The target is a PilZ domain-containing protein from Chromatiales. The site is a patch of strands with exposed hydrophobic side chains, bordered by loops and several charged residues.

Target sequence: MHKRAYDRFSPPSTMEVVDKLSGSTLGVLINISKAGFMMLSEGNCPEAGDIHQVQLIDPDSGEPDVSVGATCLWNDEANARHSYWSGFQIIDISPEDQAKLDNYLQLLERSPQGNL

Starting minibinder, 77 residues: SAVREAARRLERAMRELDENGEGAFARFVASGEYRESRVNLAQGIVAATDKAERKELARVLLEFARHMRRYRALRRQ

Predicted starting complex, target first:
Amino acid sequence: MHKRAYDRFSPPSTMEVVDKLSGSTLGVLINISKAGFMMLSEGNCPEAGDIHQVQLIDPDSGEPDVSVGATCLWNDEANARHSYWSGFQIIDISPEDQAKLDNYLQLLERSPQGNL
Amino acid sequence: SAVREAARRLERAMRELDENGEGAFARFVASGEYRESRVNLAQGIVAATDKAERKELARVLLEFARHMRRYRALRRQ
Repeated sequence: MHKRAYDRFSPPSTMEVVDKLSGSTLGVLINISKAGFMMLSEGNCPEAGDIHQVQLIDPDSGEPDVSVGATCLWNDEANARHSYWSGFQIIDISPEDQAKLDNYLQLLERSPQGNL
Repeated sequence: SAVREAARRLERAMRELDENGEGAFARFVASGEYRESRVNLAQGIVAATDKAERKELARVLLEFARHMRRYRALRRQ
């Protein structure tokens, strides 16, 4: 068994990363796997090591709607407008939310162009 | 270049919203063209080896996210 990293998938819609404590959108999802995700954000840069309780949600359809605890692993400047590209590791997820995430990833894997 | 075409499509949709209201933007975001473009752009940002190109693609994606929020607000009236 050689596989230590999970496959990453790009959503075919604008998915948001929402801070559950403040209700504020932190950024938009770039890709996601069973173990983590990447996002693009504006404003304050997530600091490496910070832990966030977030909701990953498609605001147009309301699905998926997945809550996770995640820690920021890295960040980098995305452009000159106080924007950042950052990677997160999922470190806490309920069994209910794990099932939602797994179902979503399965849908993304089946849809090469994002069509279902 | 599917990535560059994706960026151009999103930019065109943004111009439509800015200049001509929500009609063409709404049709675009409901389309398979949008879904394909969103995936291609996101994948291109991750795969880009040229930092300047990655920054430009990221700029497009972030601007589109802002237009999407504006569009959602317009839809609620």

The binder's helix 3 lies along the target loop around P12, while helix 4 crosses the target's L40 and reaches its acidic E42, E16 and D60. All structures and binding effects here are computed, and none has been measured. Each mutant is compared with the reference, the best design up to that point, beginning with this one.

Let's talk about R35Y with R59Y. The binder's R35 rests against the target's P12, and its R59 just grazes the target's N79. The pair is predicted to hurt binding badly, and no reliable complex emerges. Two flexible, charged side chains have become bulky rings, and either could be responsible.

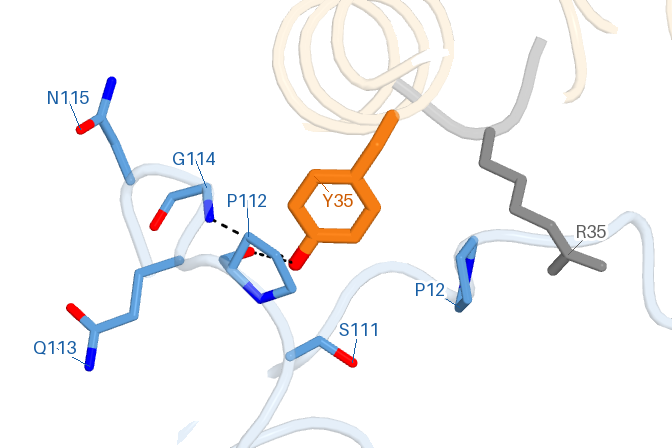
R35Y near the target's P12 and Q113, with the old side chain gray, the new one orange and target residues blue. In every panel, a dashed line is a polar contact in that particular model; a bond that most other predictions lack is treated as absent in the text.

Next comes R66F with R69L, replacing binder arginines that form salt bridges with the target's E42 and E16, respectively. This mutant is predicted to bind far less strongly than the reference. F66 leans on the target's E42 and L69 on its V28, while other helix 4 contacts are lost. Hydrophobic contact is probably a poor substitute for charge pairing along this acidic edge.

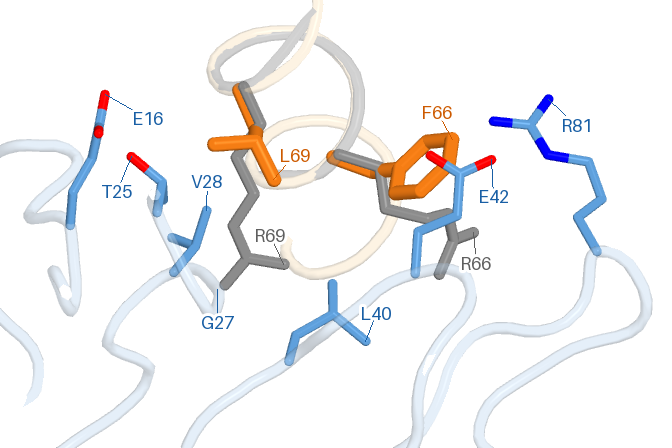
R66F and R69L near the target's E16, V28 and E42, with the old binder laid onto the new pose.

N40R changes a helix 3 residue that has no steady contact with the target. The predicted consequence for complex formation is a gain. The binder's R40 only brushes the target's Q113, too little to explain the result, though arginine also suits a helix better than asparagine does. N40R is carried forward into the reference.

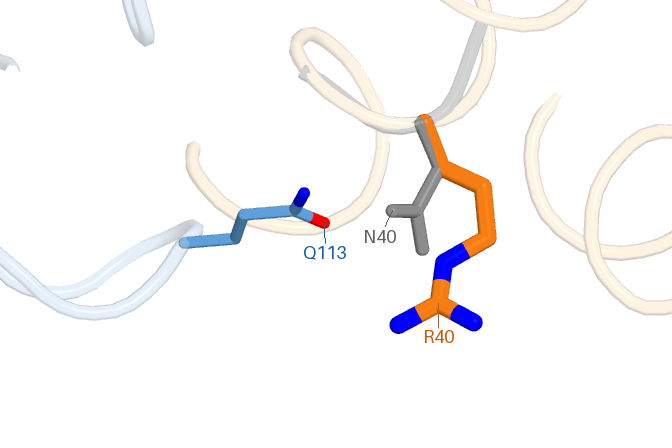
N40R beside the target's Q113.

R69N alters a binder arginine that, in this reference, only skims the target's E16 and T25. In the predictions it hurts binding severely, leaving no dependable pose. Like the earlier leucine, asparagine is shorter and uncharged, so a long positive side chain may matter here even without a steady salt bridge.

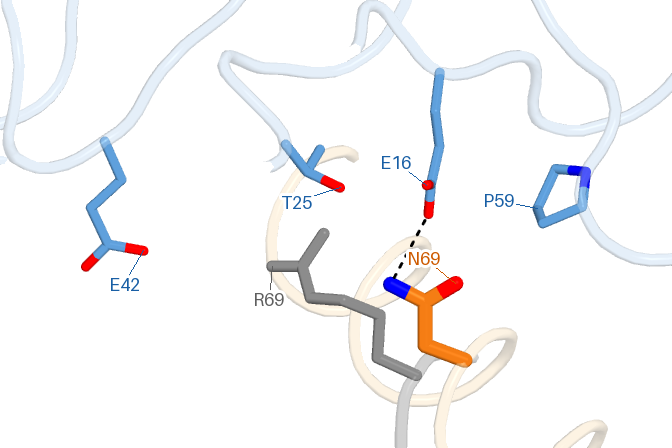
R69N with the target's E16, T25 and E42.

The binder's A42 lightly touches the target's S10 and I30. The A42P mutant is a far weaker predicted binder than the reference and cannot be placed with confidence. Proline lacks the backbone NH that a helix uses for hydrogen bonding, so it likely distorts helix 3.

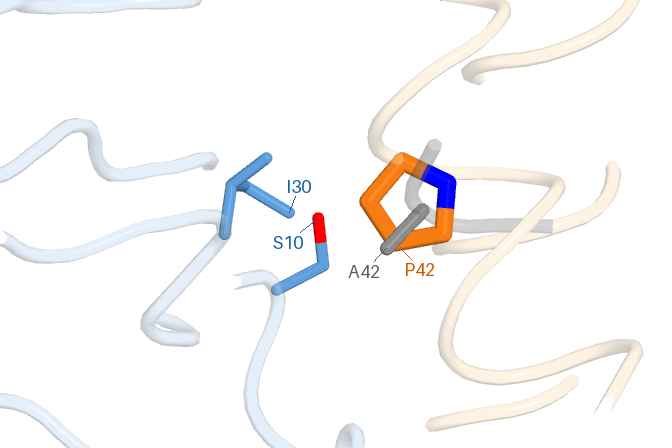
A42P next to the target's S10 and I30.

The binder's E63 pairs with the target's R81 in the starting design but has no steady partner in this reference. If it undergoes E63Q, the complex is expected to form about as readily. Q63 finds no steady partner either, although the binder's K55 gains a salt bridge to the target's E77. The charge at position 63 seems dispensable here, and the reference stays.

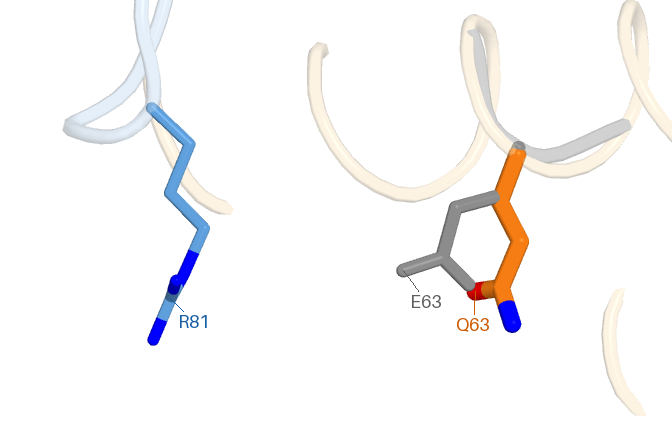
E63Q and the target's R81.

Now take Q43L with R54H. The binder's Q43 grazes the target's S10, and its R54 lies against the target's W85. Predicted binding suffers greatly, with no trustworthy pose. Histidine may lack the reach to cover the tryptophan, and leucine removes a polar group, but this mutant cannot separate the two effects.

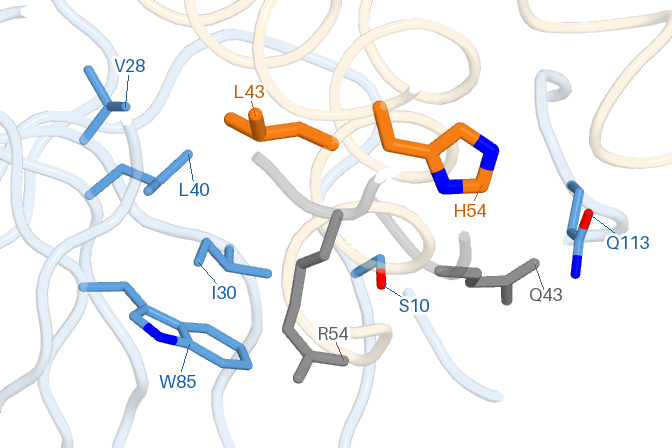
Q43L and R54H near the target's S10 and W85, with the mutant laid onto the earlier design's pose.

Q43I revisits the light contact with the target's S10, this time as a single substitution. The mutant is predicted to bind much less strongly, again without a convincing pose. So slight a contact does not explain the loss, though a polar side chain may suit this loop better than a hydrophobic one.

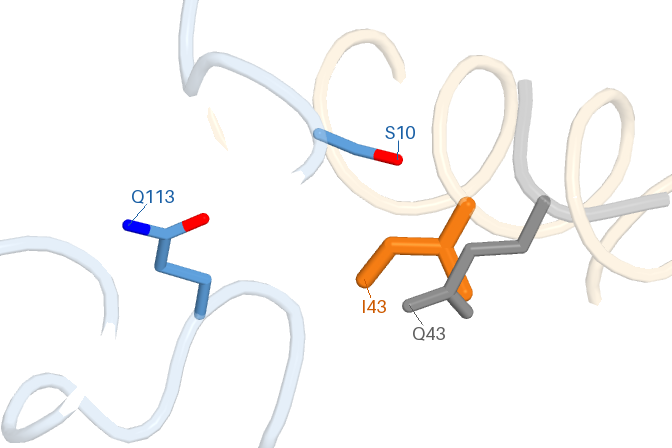
Q43I with the target's S10 and Q113.

E36R comes together with L61F. The binder's E36 skims the target's Q113 and G114, and its L61 sits on the target's L40. For complex formation, the computed result is a gain. R36 settles against the target's N115, and F61 spans both V28 and L40 on the target. The binder's R72 gains a hydrogen bond to the target's T14, while its Y34 loses hold of the target's S13 and T14. The larger ring plausibly covers the hydrophobic strand surface better, though this mutant alone cannot assign the credit. Both substitutions join N40R in the reference.

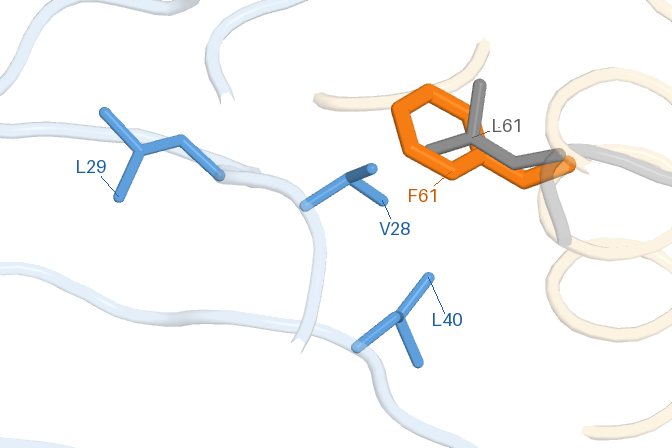
L61F with the target's V28, L29 and L40.

V39Y and R72I alter two well-connected binder residues. V39 nestles among the target's S10, P12 and Q113. R72 forms salt bridges with the target's E16 and D60, hydrogen-bonds to T14 and rests on P59. The pair hurts predicted binding heavily, and no reliable pose is found. Tyrosine may overfill the valine's niche, isoleucine cannot make the arginine's polar bonds, and either might be enough.

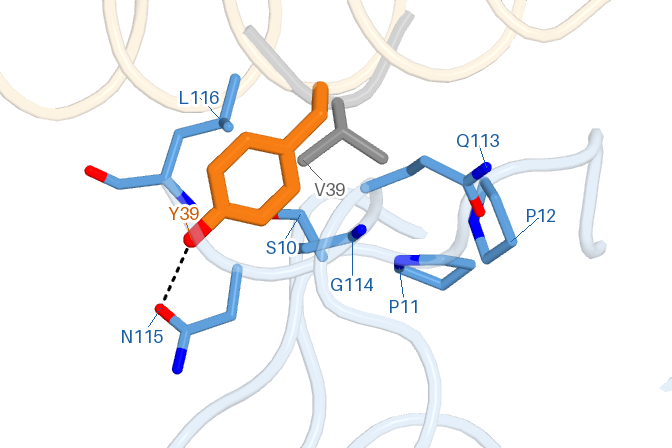
V39Y among the target's S10, P12 and Q113.

A42L and V46I enlarge two binder residues. A42 brushes the target's S10 and I30, and V46 its I30, N31, M38 and W85. This mutant is a much weaker binder by prediction, with no well-defined placement. The light contacts may reflect a close approach with little spare room, though neither substitution is tested alone.

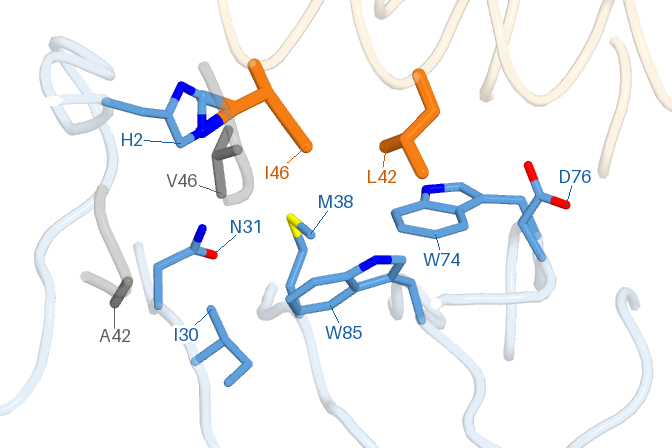
A42L and V46I near the target's I30, M38 and W85.

In the current reference, the binder's R35 lies against the target's P12 and L116, and its E63 again pairs with the target's R81. With R35K and E63P, the complex is expected to form far less readily, and its pose is uncertain. A proline within helix 4 is a likely culprit, since removing the charge with glutamine was tolerated earlier, but the lysine may contribute.

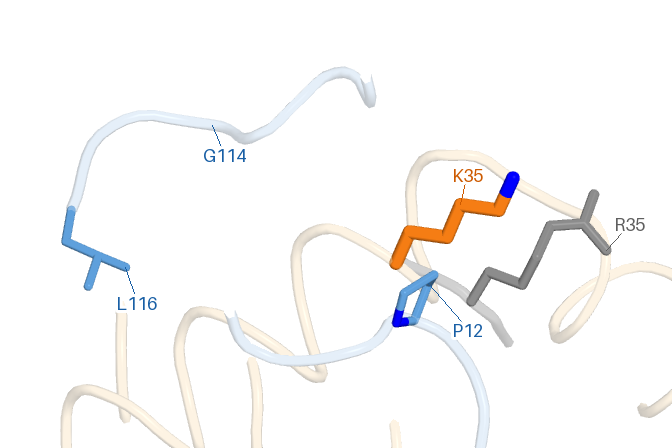
R35K near the target's P12, G114 and L116.

Consider R38M with F61N. The binder's R38 hydrogen-bonds to the target backbone at P11 and S13, and its F61 covers the target's V28 and L40. The pair is predicted to damage binding badly, and no credible complex results. Methionine cannot donate those hydrogen bonds and asparagine is a poor match for a hydrophobic patch, so both are plausible causes.

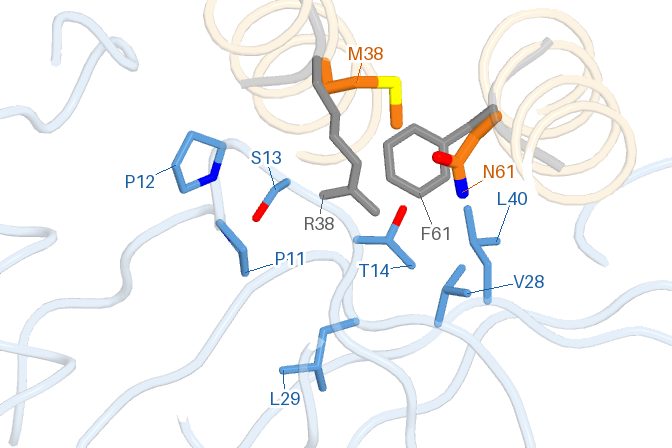
R38M and F61N near the target's P11, S13, V28 and L40, with the mutant laid onto the earlier design's pose.

R35K on its own swaps the arginine against the target's P12 and L116 for another positive residue. The mutant is predicted to bind less strongly than the reference. K35 keeps the contact with P12 but not L116, and the binder's R36 slips off the target's N115. Charge alone is evidently not enough, and arginine's reach and flat tip may help it bridge the two loops.

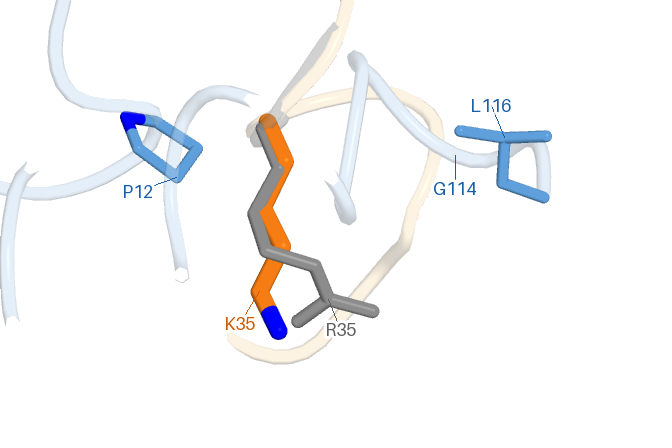
R35K with the target's P12, G114 and L116.

Q43M replaces the binder glutamine that now skims the target's S10, P112 and Q113. The modelled effect on complex formation is a large loss. M43 grazes only S10, and the binder's R36 loses its contact with the target's N115. Leucine, isoleucine and methionine all lack glutamine's amide, which suggests that polarity matters here, although no hydrogen bond confirms it.

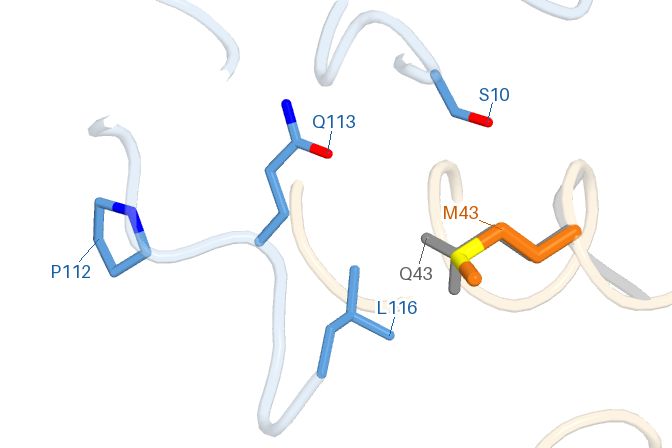
Q43M near the target's S10, P112 and Q113.

R35P with R66Q changes the binder's contact with the target's P12 and L116, along with its salt bridge to the target's E42. Together they hurt predicted binding severely and leave the pose unresolved. Proline may disturb helix 3 and has none of arginine's reach, while glutamine gives up the charge pair. The binder's R66 does sit near the target's positive R81, but any relief of that repulsion fails to rescue this mutant.

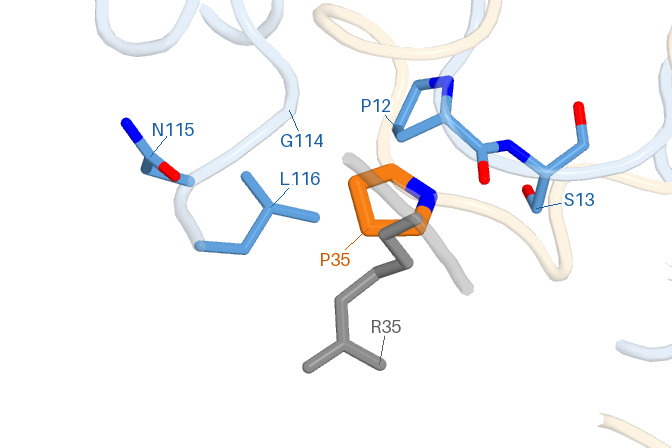
R35P near the target's P12 and L116, with the mutant laid onto the earlier design's pose.

R36A trims the binder side chain that rests on the target's N115. In predicted binding, this mutant is about the same as the reference, which stays. A36 only brushes the target's Q113, G114 and N115, and the binder's R59 picks up a contact with the target's N79. The arginine thus seems to add little, so the earlier gain probably came from L61F, from removing the glutamate, or from both.

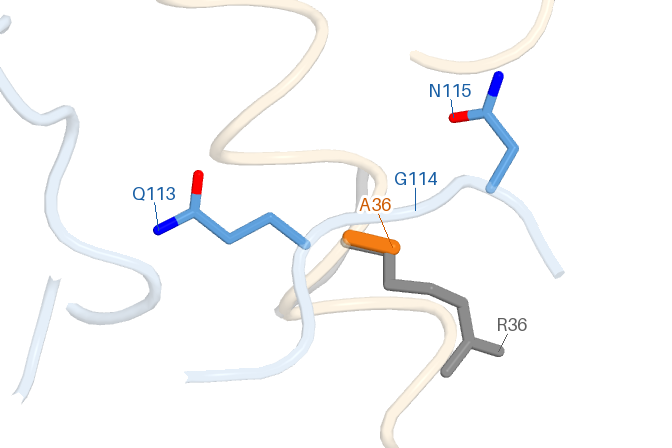
R36A beside the target's Q113, G114 and N115.

V39I adds one methyl group to the binder residue tucked among the target's S10, P12 and Q113. With it, the complex is expected to form less readily. I39 touches the same residues, while the binder's R36 leaves the target's N115 and its R59 meets the target's N79. These shifts explain little, but tyrosine and isoleucine are both larger than valine, which hints at a snug fit.

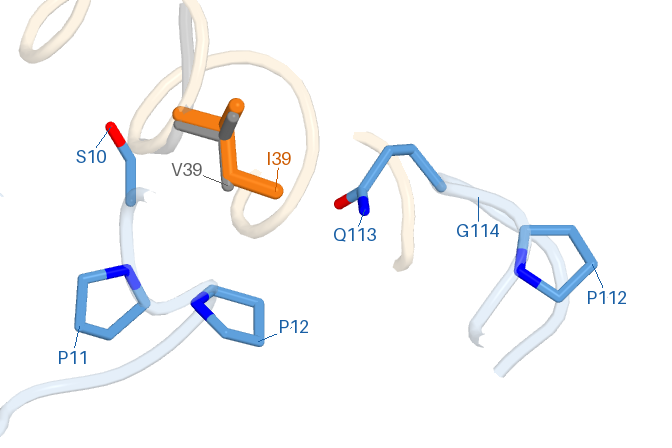
V39I among the target's S10, P12 and Q113.

The best design overall carries E36R, N40R and L61F. It is predicted to bind far better than the starting design, and its interface is modelled with confidence.

Final sequence: SAVREAARRLERAMRELDENGEGAFARFVASGEYRRSRVRLAQGIVAATDKAERKELARVFLEFARHMRRYRALRRQ

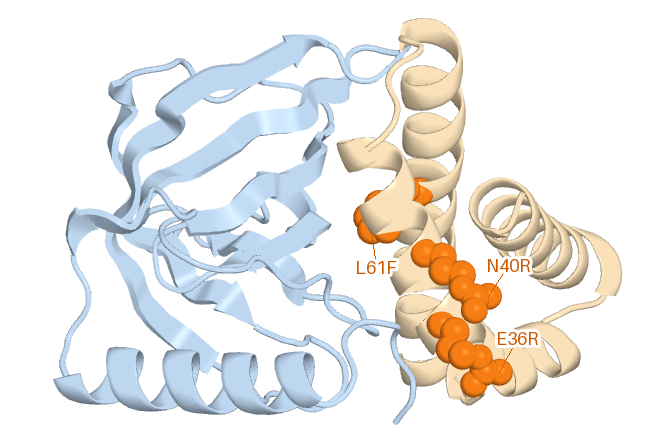
The whole final complex, with the target pale blue, the binder pale orange and the side chains that differ from the start as orange spheres.

The predictions favor a binder that covers this target's hydrophobic strands and meets its acidic edge with arginines. On helix 4, that means a large hydrophobic residue such as F61 over the target's V28 and L40, with the binder's L62 alongside and its R54 against the target's W85. The binder's R66 and R69 pair with the target's E42, its R72 with E16 and D60, and its R75 with D60. Several of these roles rest on modelled contacts or paired substitutions alone.

On helix 3, the predictions favor R35 against the target's P12 and L116, R38 bonding to the loop backbone, and a compact V39. They also prefer arginine to asparagine at binder position 40, and glutamine at 43. Binder positions 36 and 63 look more forgiving, accepting alanine and glutamine respectively. What they disfavor is proline within either helix, extra bulk at binder position 39 and perhaps at 42 and 46, hydrophobic side chains at 43, and neutral replacements for the arginines facing the target's acidic residues.